# Redesigning a minibinder for a bacterial nucleotidyltransferase domain

The target is a bacterial polymerase beta nucleotidyltransferase domain-containing protein.

Target sequence: MRFLSTFEPITHLTLNTALKRGQRLQSFFRKQRVDLVFLHGSLAKDALKPLSDVDIAVLFTTDDYDYKKISEISSKLSKVLNREDIDLAILNHASPLLWMQILCNSKILYCRSQKALKQFRLRAIQKYLATKHLRDTFHHYMEESILRG

Starting binder: GKIKKEFKKLLKKAQTLKKELEEKEEKLKKDGGDDPKDKKELFEIIAKLLRLLKKLLKILLEDEDDEDEDDEEDEEYIDVAESVMRFVMKIMKQ

The predicted pose of the binder on its target:
């Protein structure tokens, strides 16, 4: 039986469709003082499942944004992408791990300038290279490899 | 100047090590994916790369006096660093 198809109001969203529709938001993001918007998670891998959230990350130009602005961005994205399940992550104070995940596994939806993108990429690398977690994880990995040899 | 020449030299070394990393990953796969010697060699290259990427970044951030220098070397550094980090992230998920 096909009861699931009957009860699934969720619009199918591909990576290419999301990128094309997102291009309509250039003026909106500029007015909202946004530097960068990324698609990440399963959508960035073009593997969005019907019940998965649409993962989007935003970097604001400065830290003077509020919940009203976040809500407006989320609502606009929901309308343009025809999806109610936008998961909006704010990069401005996010962890180095999220920054590196975005650097390595995302697609650009909006970029204010190439300078802003370059600065983001360098900051992500700097944040990650400075983490104690990376050093401890790699040191543990080397010890495990030697012990198993 | 001298700092710029040193940065180029070290960046070229990083690019060479990244190529070796790719070759060692392929050898590990060819040998069944579990060979301890292959794994040790792979991780030694990663360690060298991470140290080199740190050194290059320090030079890049301290070279503020070259205001009009081109961005091509910065982009090459970023590309190498992203590629290495992508590989590290993949390993950490395993």

Every structure here, and every verdict on whether binding rises, falls or holds, is computed rather than measured.

## 1. A81M

Problem: Will A81M let the binder engage the target more strongly?

Solution: No, less strongly, the prediction says. M81, in helix 3, rests against the target's I125 just as alanine does. The binder's L50 and L57 gain contacts, but its F43, Y77 and I78 lose the target's M142, L122 and I125, respectively. The long methionine may unsettle its neighbours. The starting design remains the parent.

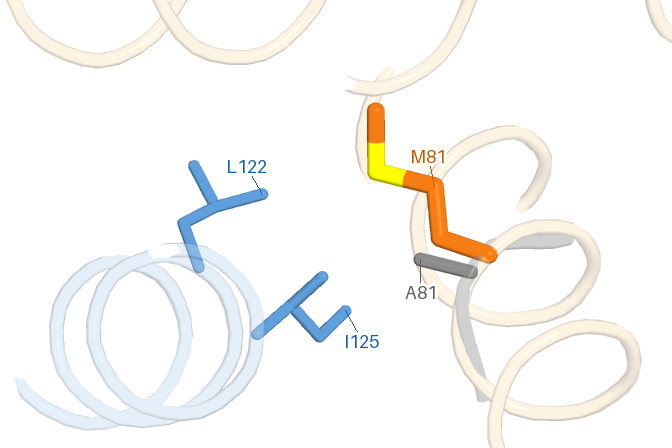
A81M near the target's L122 and I125, with the old side chain gray, the new one orange and target residues blue. In every panel, a dashed line is a polar contact in that particular model; the discussion ignores those that don't recur across predictions.

## 2. P36K/A47V/L53K

Problem: Does P36K/A47V/L53K reduce predicted binding?

Solution: Yes, sharply, and the variant cannot be placed reliably on the target. In the parent's helix 2, P36 touches the target's G149, A47 sits against F138, and L53 grazes L129. Valine could crowd F138, or a charged lysine could be unwelcome beside L129, but no single substitution can be blamed.

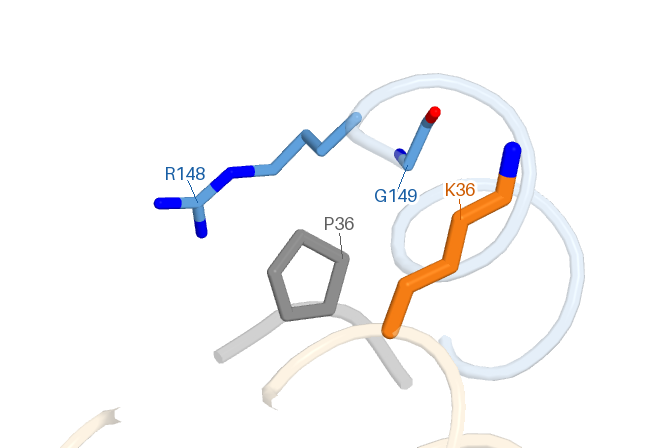
P36K, laid onto the parent's pose, near the target's R148 and G149.

## 3. I46L/M85R/R86K

Problem: Is I46L/M85R/R86K expected to strengthen the binder's hold?

Solution: No, predicted binding gets much weaker, with no trustworthy bound structure. The parent's I46 leans on the target's F138, its M85 nestles among M100, Y128 and L129, and its R86 hydrogen-bonds to the backbone of C104. Putting arginine's charge in methionine's greasy niche is a plausible culprit, though untested alone.

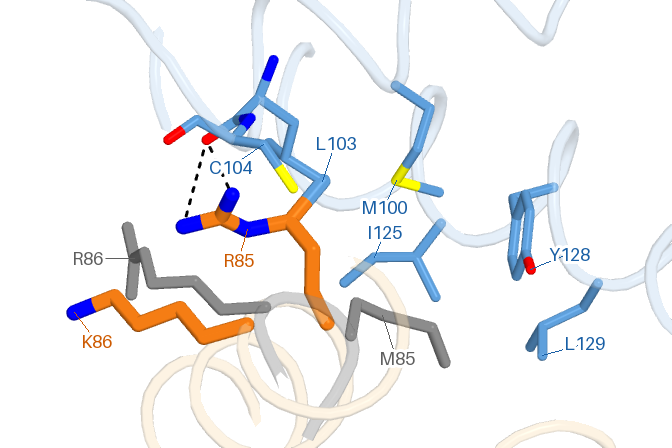
M85R and R86K with the target's M100, L103, C104, I125, Y128 and L129.

## 4. P36Q

Problem: Can I order P36Q without worrying about losing binding?

Solution: Yes, binding is predicted to improve. The contacts don't explain why: Q36 gives up proline's touch on the target's G149, and the binder's F43 loses the target's M142. Glutamine may simply suit this part of helix 2 better than rigid proline. This variant becomes the parent.

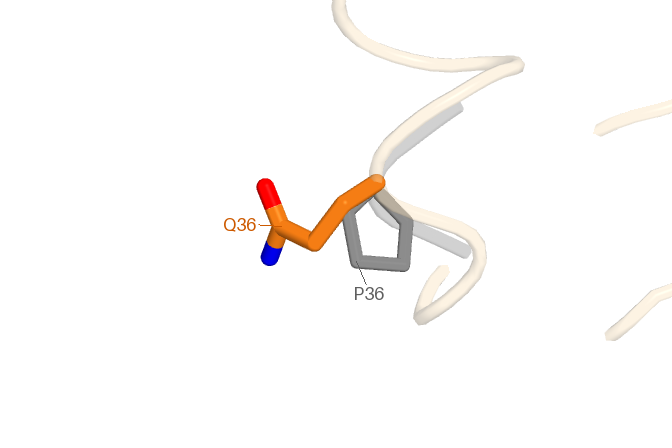
P36Q, with the old binder laid onto the new pose and no target residue close enough to draw.

## 5. L52F/E69R/E75Q

Problem: Does L52F/E69R/E75Q hurt or help predicted binding?

Solution: It hurts. In a binder loop, R69 brings positive charge near the target's K118. In helix 3, Q75 cannot keep glutamate's salt bridge to the target's R121. The binder's E82 loses its bridge to R121 too, and its L60 leaves the target's L122. A poorer charge match may contribute, but so may F52, although position 52 has no lasting target contact before or after.

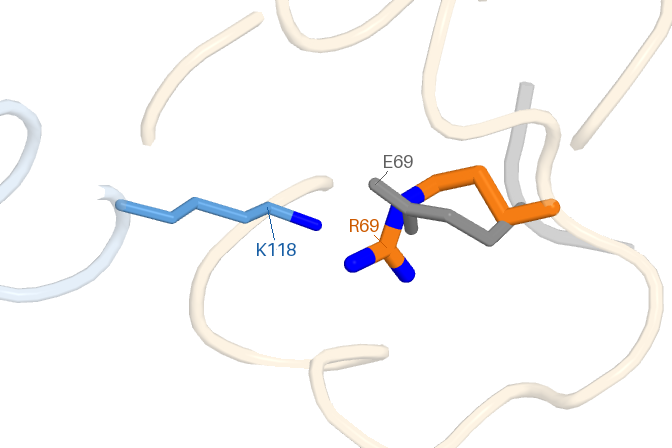
E69R beside the target's K118.

## 6. E44G/L53M/E82D

Problem: Will E44G/L53M/E82D let the binder engage the target more strongly?

Solution: No, far less strongly in the prediction. The parent's E82 lies against the target's L103 and forms a salt bridge with R121. The shorter D82 loses the bridge and only brushes L103 and C104. G44 drops a faint contact with the target's Y141 and may loosen helix 2. M53 settles more firmly against the target's L129, yet the variant still falls well behind.

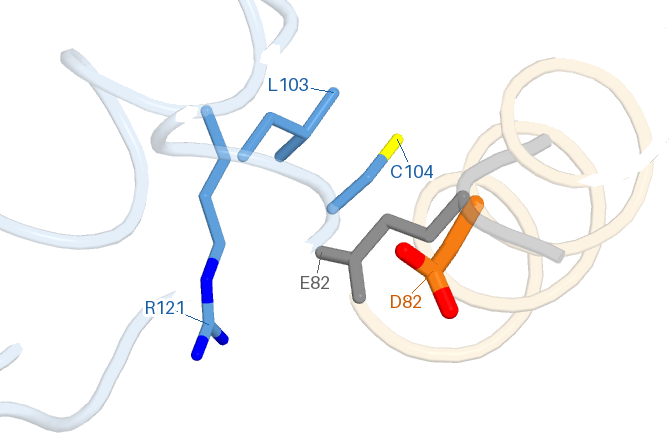
E82D with the target's L103, C104 and R121.

## 7. K40F/E75W/Y77W

Problem: Does K40F/E75W/Y77W reduce predicted binding?

Solution: Yes, by a lot. W75 lies along the target's K118 and R121 but forfeits the salt bridge. W77 keeps tyrosine's contacts with the target's L122 and I125, while F40 trades a light touch on Y141 for light touches on M142, S145 and I146. The binder's F43, L50 and L60 lose the target's F138, L134 and L122, respectively, suggesting that the added bulk disturbs the fit.

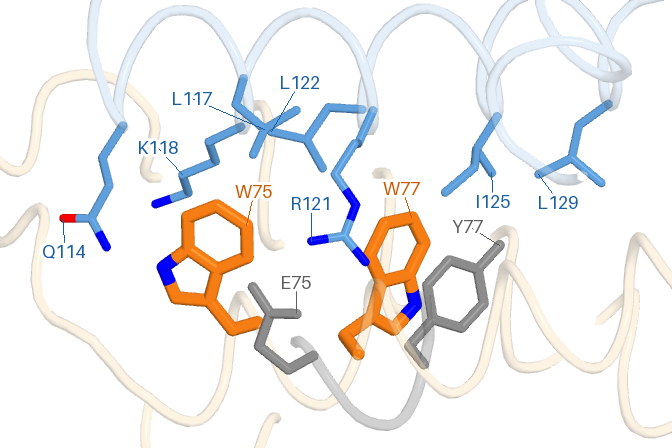
E75W and Y77W near the target's K118, R121, L122 and I125.

## 8. L57I

Problem: Is L57I expected to strengthen the binder's hold?

Solution: No, predicted binding gets weaker. In helix 2, leucine touches the target's Q126, and isoleucine reaches L122 and I125 as well. But the binder shifts. Its F43 and L61 gain contacts, while its L50, Y77 and A81 lose the target's F138, L122 and I125, respectively. In this parent, those losses seem to outweigh the gains.

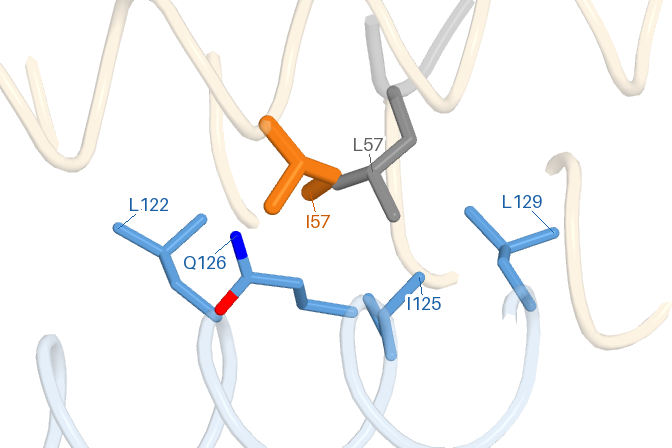
L57I with the target's L122, I125, Q126 and L129.

## 9. L50M

Problem: Can I order L50M without worrying about losing binding?

Solution: No, predicted binding drops. The parent's L50, in helix 2, sits against the target's L134 and F138, whereas M50 meets Y128 instead. The binder's M92 also loses the target's H133, although its Q36 and F43 gain contacts. Both side chains are hydrophobic, so leucine's compact, branched shape probably matters.

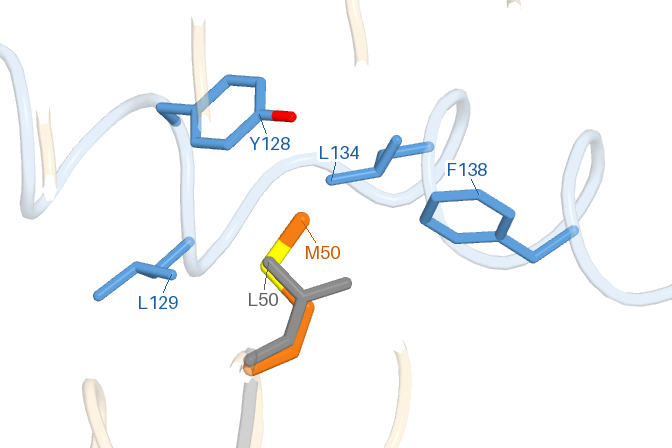
L50M, with the old binder laid onto the new pose, among the target's Y128, L129, L134 and F138.

## 10. K13V/K48R/K55L

Problem: Does K13V/K48R/K55L hurt or help predicted binding?

Solution: Neither. Position 13 lies in the binder's helix 1, and 48 and 55 in helix 2. None holds a lasting contact with the target before or after, which probably explains the indifference. The parent is unchanged.

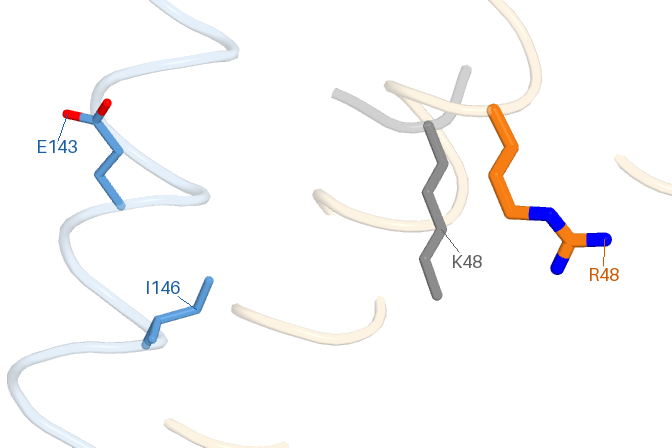
K48R with the target's E143 and I146.

## 11. K9L

Problem: Will K9L let the binder engage the target more strongly?

Solution: No, about as strongly, by prediction. Neither lysine nor leucine at this helix 1 position engages the target. The binder's R51 picks up the target's I146, with no evident benefit, and the substitution is not kept.

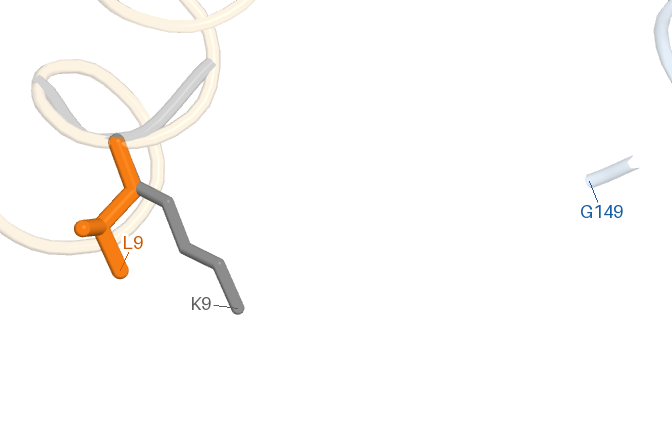
K9L with the target's G149.

## 12. L52F

Problem: Does L52F on its own reduce predicted binding?

Solution: Yes, it does. Neither side chain is in steady contact with the target, so the interface offers no explanation. The larger ring might disturb the binder's own packing around helix 2. This also means the charge changes in variant 5 cannot be assumed to account for that loss.

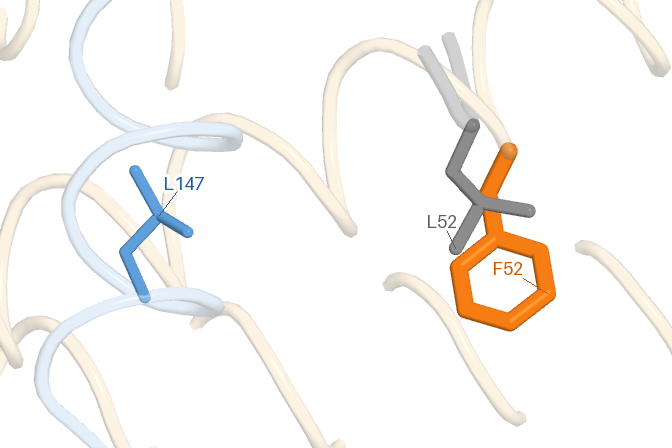
L52F with the target's L147.

## 13. F43Y/L50K/A81N

Problem: Is F43Y/L50K/A81N expected to strengthen the binder's hold?

Solution: No, predicted binding gets far weaker, and no reliable complex emerges. The parent's F43 meets the target's F138 and Y141, its L50 meets L134 and F138, and its A81 meets I125. Every substitution adds polarity against a largely nonpolar surface. Burying lysine's charge looks especially costly, though its effect is not isolated.

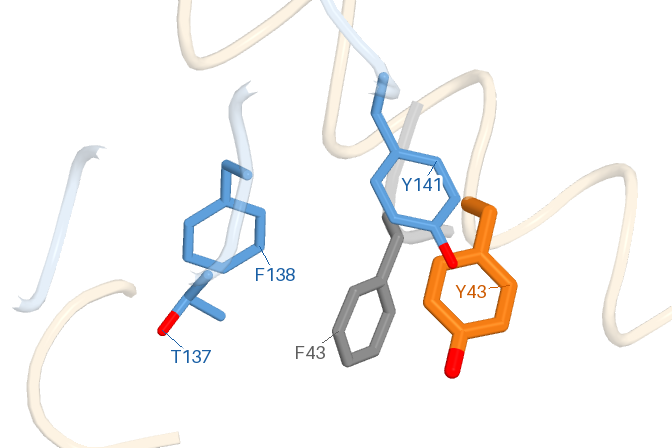
F43Y, laid onto the parent's pose, near the target's T137, F138 and Y141.

## 14. L57I/D65G/A81I

Problem: Can I order L57I/D65G/A81I without worrying about losing binding?

Solution: Yes, binding is predicted to improve. I57 again extends from the target's Q126 to L122 and I125. I81 only skims L122 and I125, where alanine rests on I125, and loop position 65 stays off the target. The binder shifts: its K39, F43 and I46 gain the target's S145, M142 and Y141, while its L50, Y77 and M85 lose L134, L122 and M100.

Since L57I alone is unfavorable, its company evidently matters. I81 may suit the shifted position, or G65 may relax the loop. All three substitutions pass into the new parent.

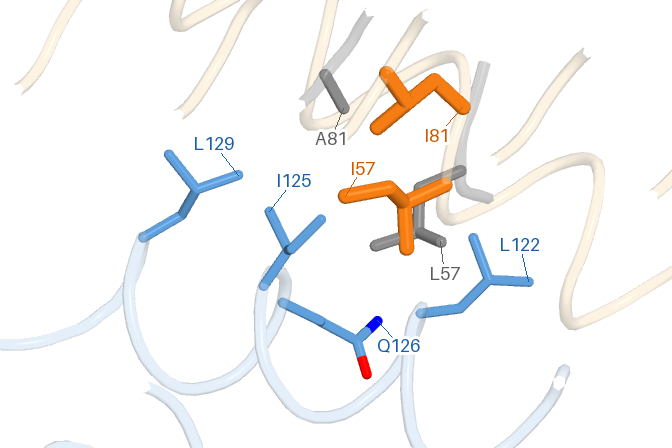
L57I and A81I, with the old binder laid onto the new pose, near the target's L122, I125, Q126 and L129.

## 15. F43Y/K54R/I57T

Problem: Does F43Y/K54R/I57T hurt or help predicted binding?

Solution: Neither. Y43 keeps the target's F138 and M142 but loses Y141 and I146. R54 rests on the target's L129 as lysine does, and the smaller T57 keeps I125 but not L122 or Q126. New contacts from the binder's L53 to L129 and from its L61 to Q126 may compensate. Tyrosine at 43 is therefore tolerable in this setting. The parent stays.

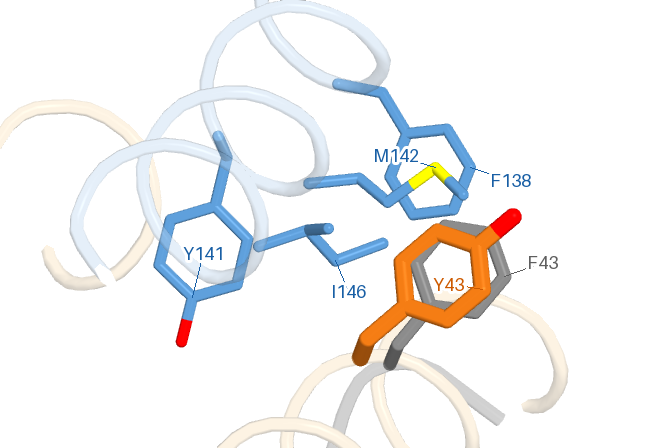
F43Y with the target's F138, Y141, M142 and I146.

## What this target wants

The best design carries P36Q/L57I/D65G/A81I. It is predicted to bind far better than the start, with a confidently modelled interface.

Final binder: GKIKKEFKKLLKKAQTLKKELEEKEEKLKKDGGDDQKDKKELFEIIAKLLRLLKKLIKILLEDEGDEDEDDEEDEEYIDVIESVMRFVMKIMKQ

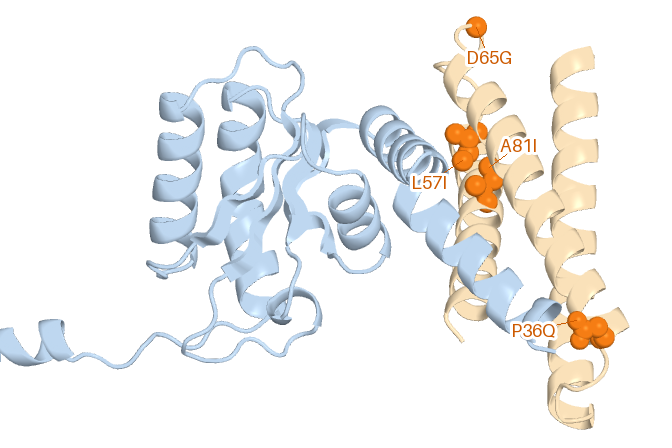
The final complex, with the target pale blue, the binder pale orange and the side chains that differ from the start as orange spheres.

The predictions favor hydrophobic side chains along the target's nonpolar helical surface. The binder's F43, I46, A47, L50 and M92 gather around the target's F138. Its I57, L60, L61 and I78 cover L122, and its M85 and M89 meet Y128. Shape appears to count: leucine beats methionine at 50, an aromatic ring serves at 43, and isoleucine at 57 is favored only alongside G65 and I81.

The target's basic patch is best matched by acids. The binder's E67 pairs with K115, D74 with K118, and D79 and E82 with R121, while its R86 hydrogen-bonds to the backbone of the target's L103. At binder position 36, glutamine is favored over proline.

The predictions argue against M81 and F52 in the binder, each unfavorable alone. On the weaker evidence of combined substitutions, they also discourage positive charge at 50, 53, 69 or 85, shortening E82, replacing E75, and piling large aromatics onto the interface.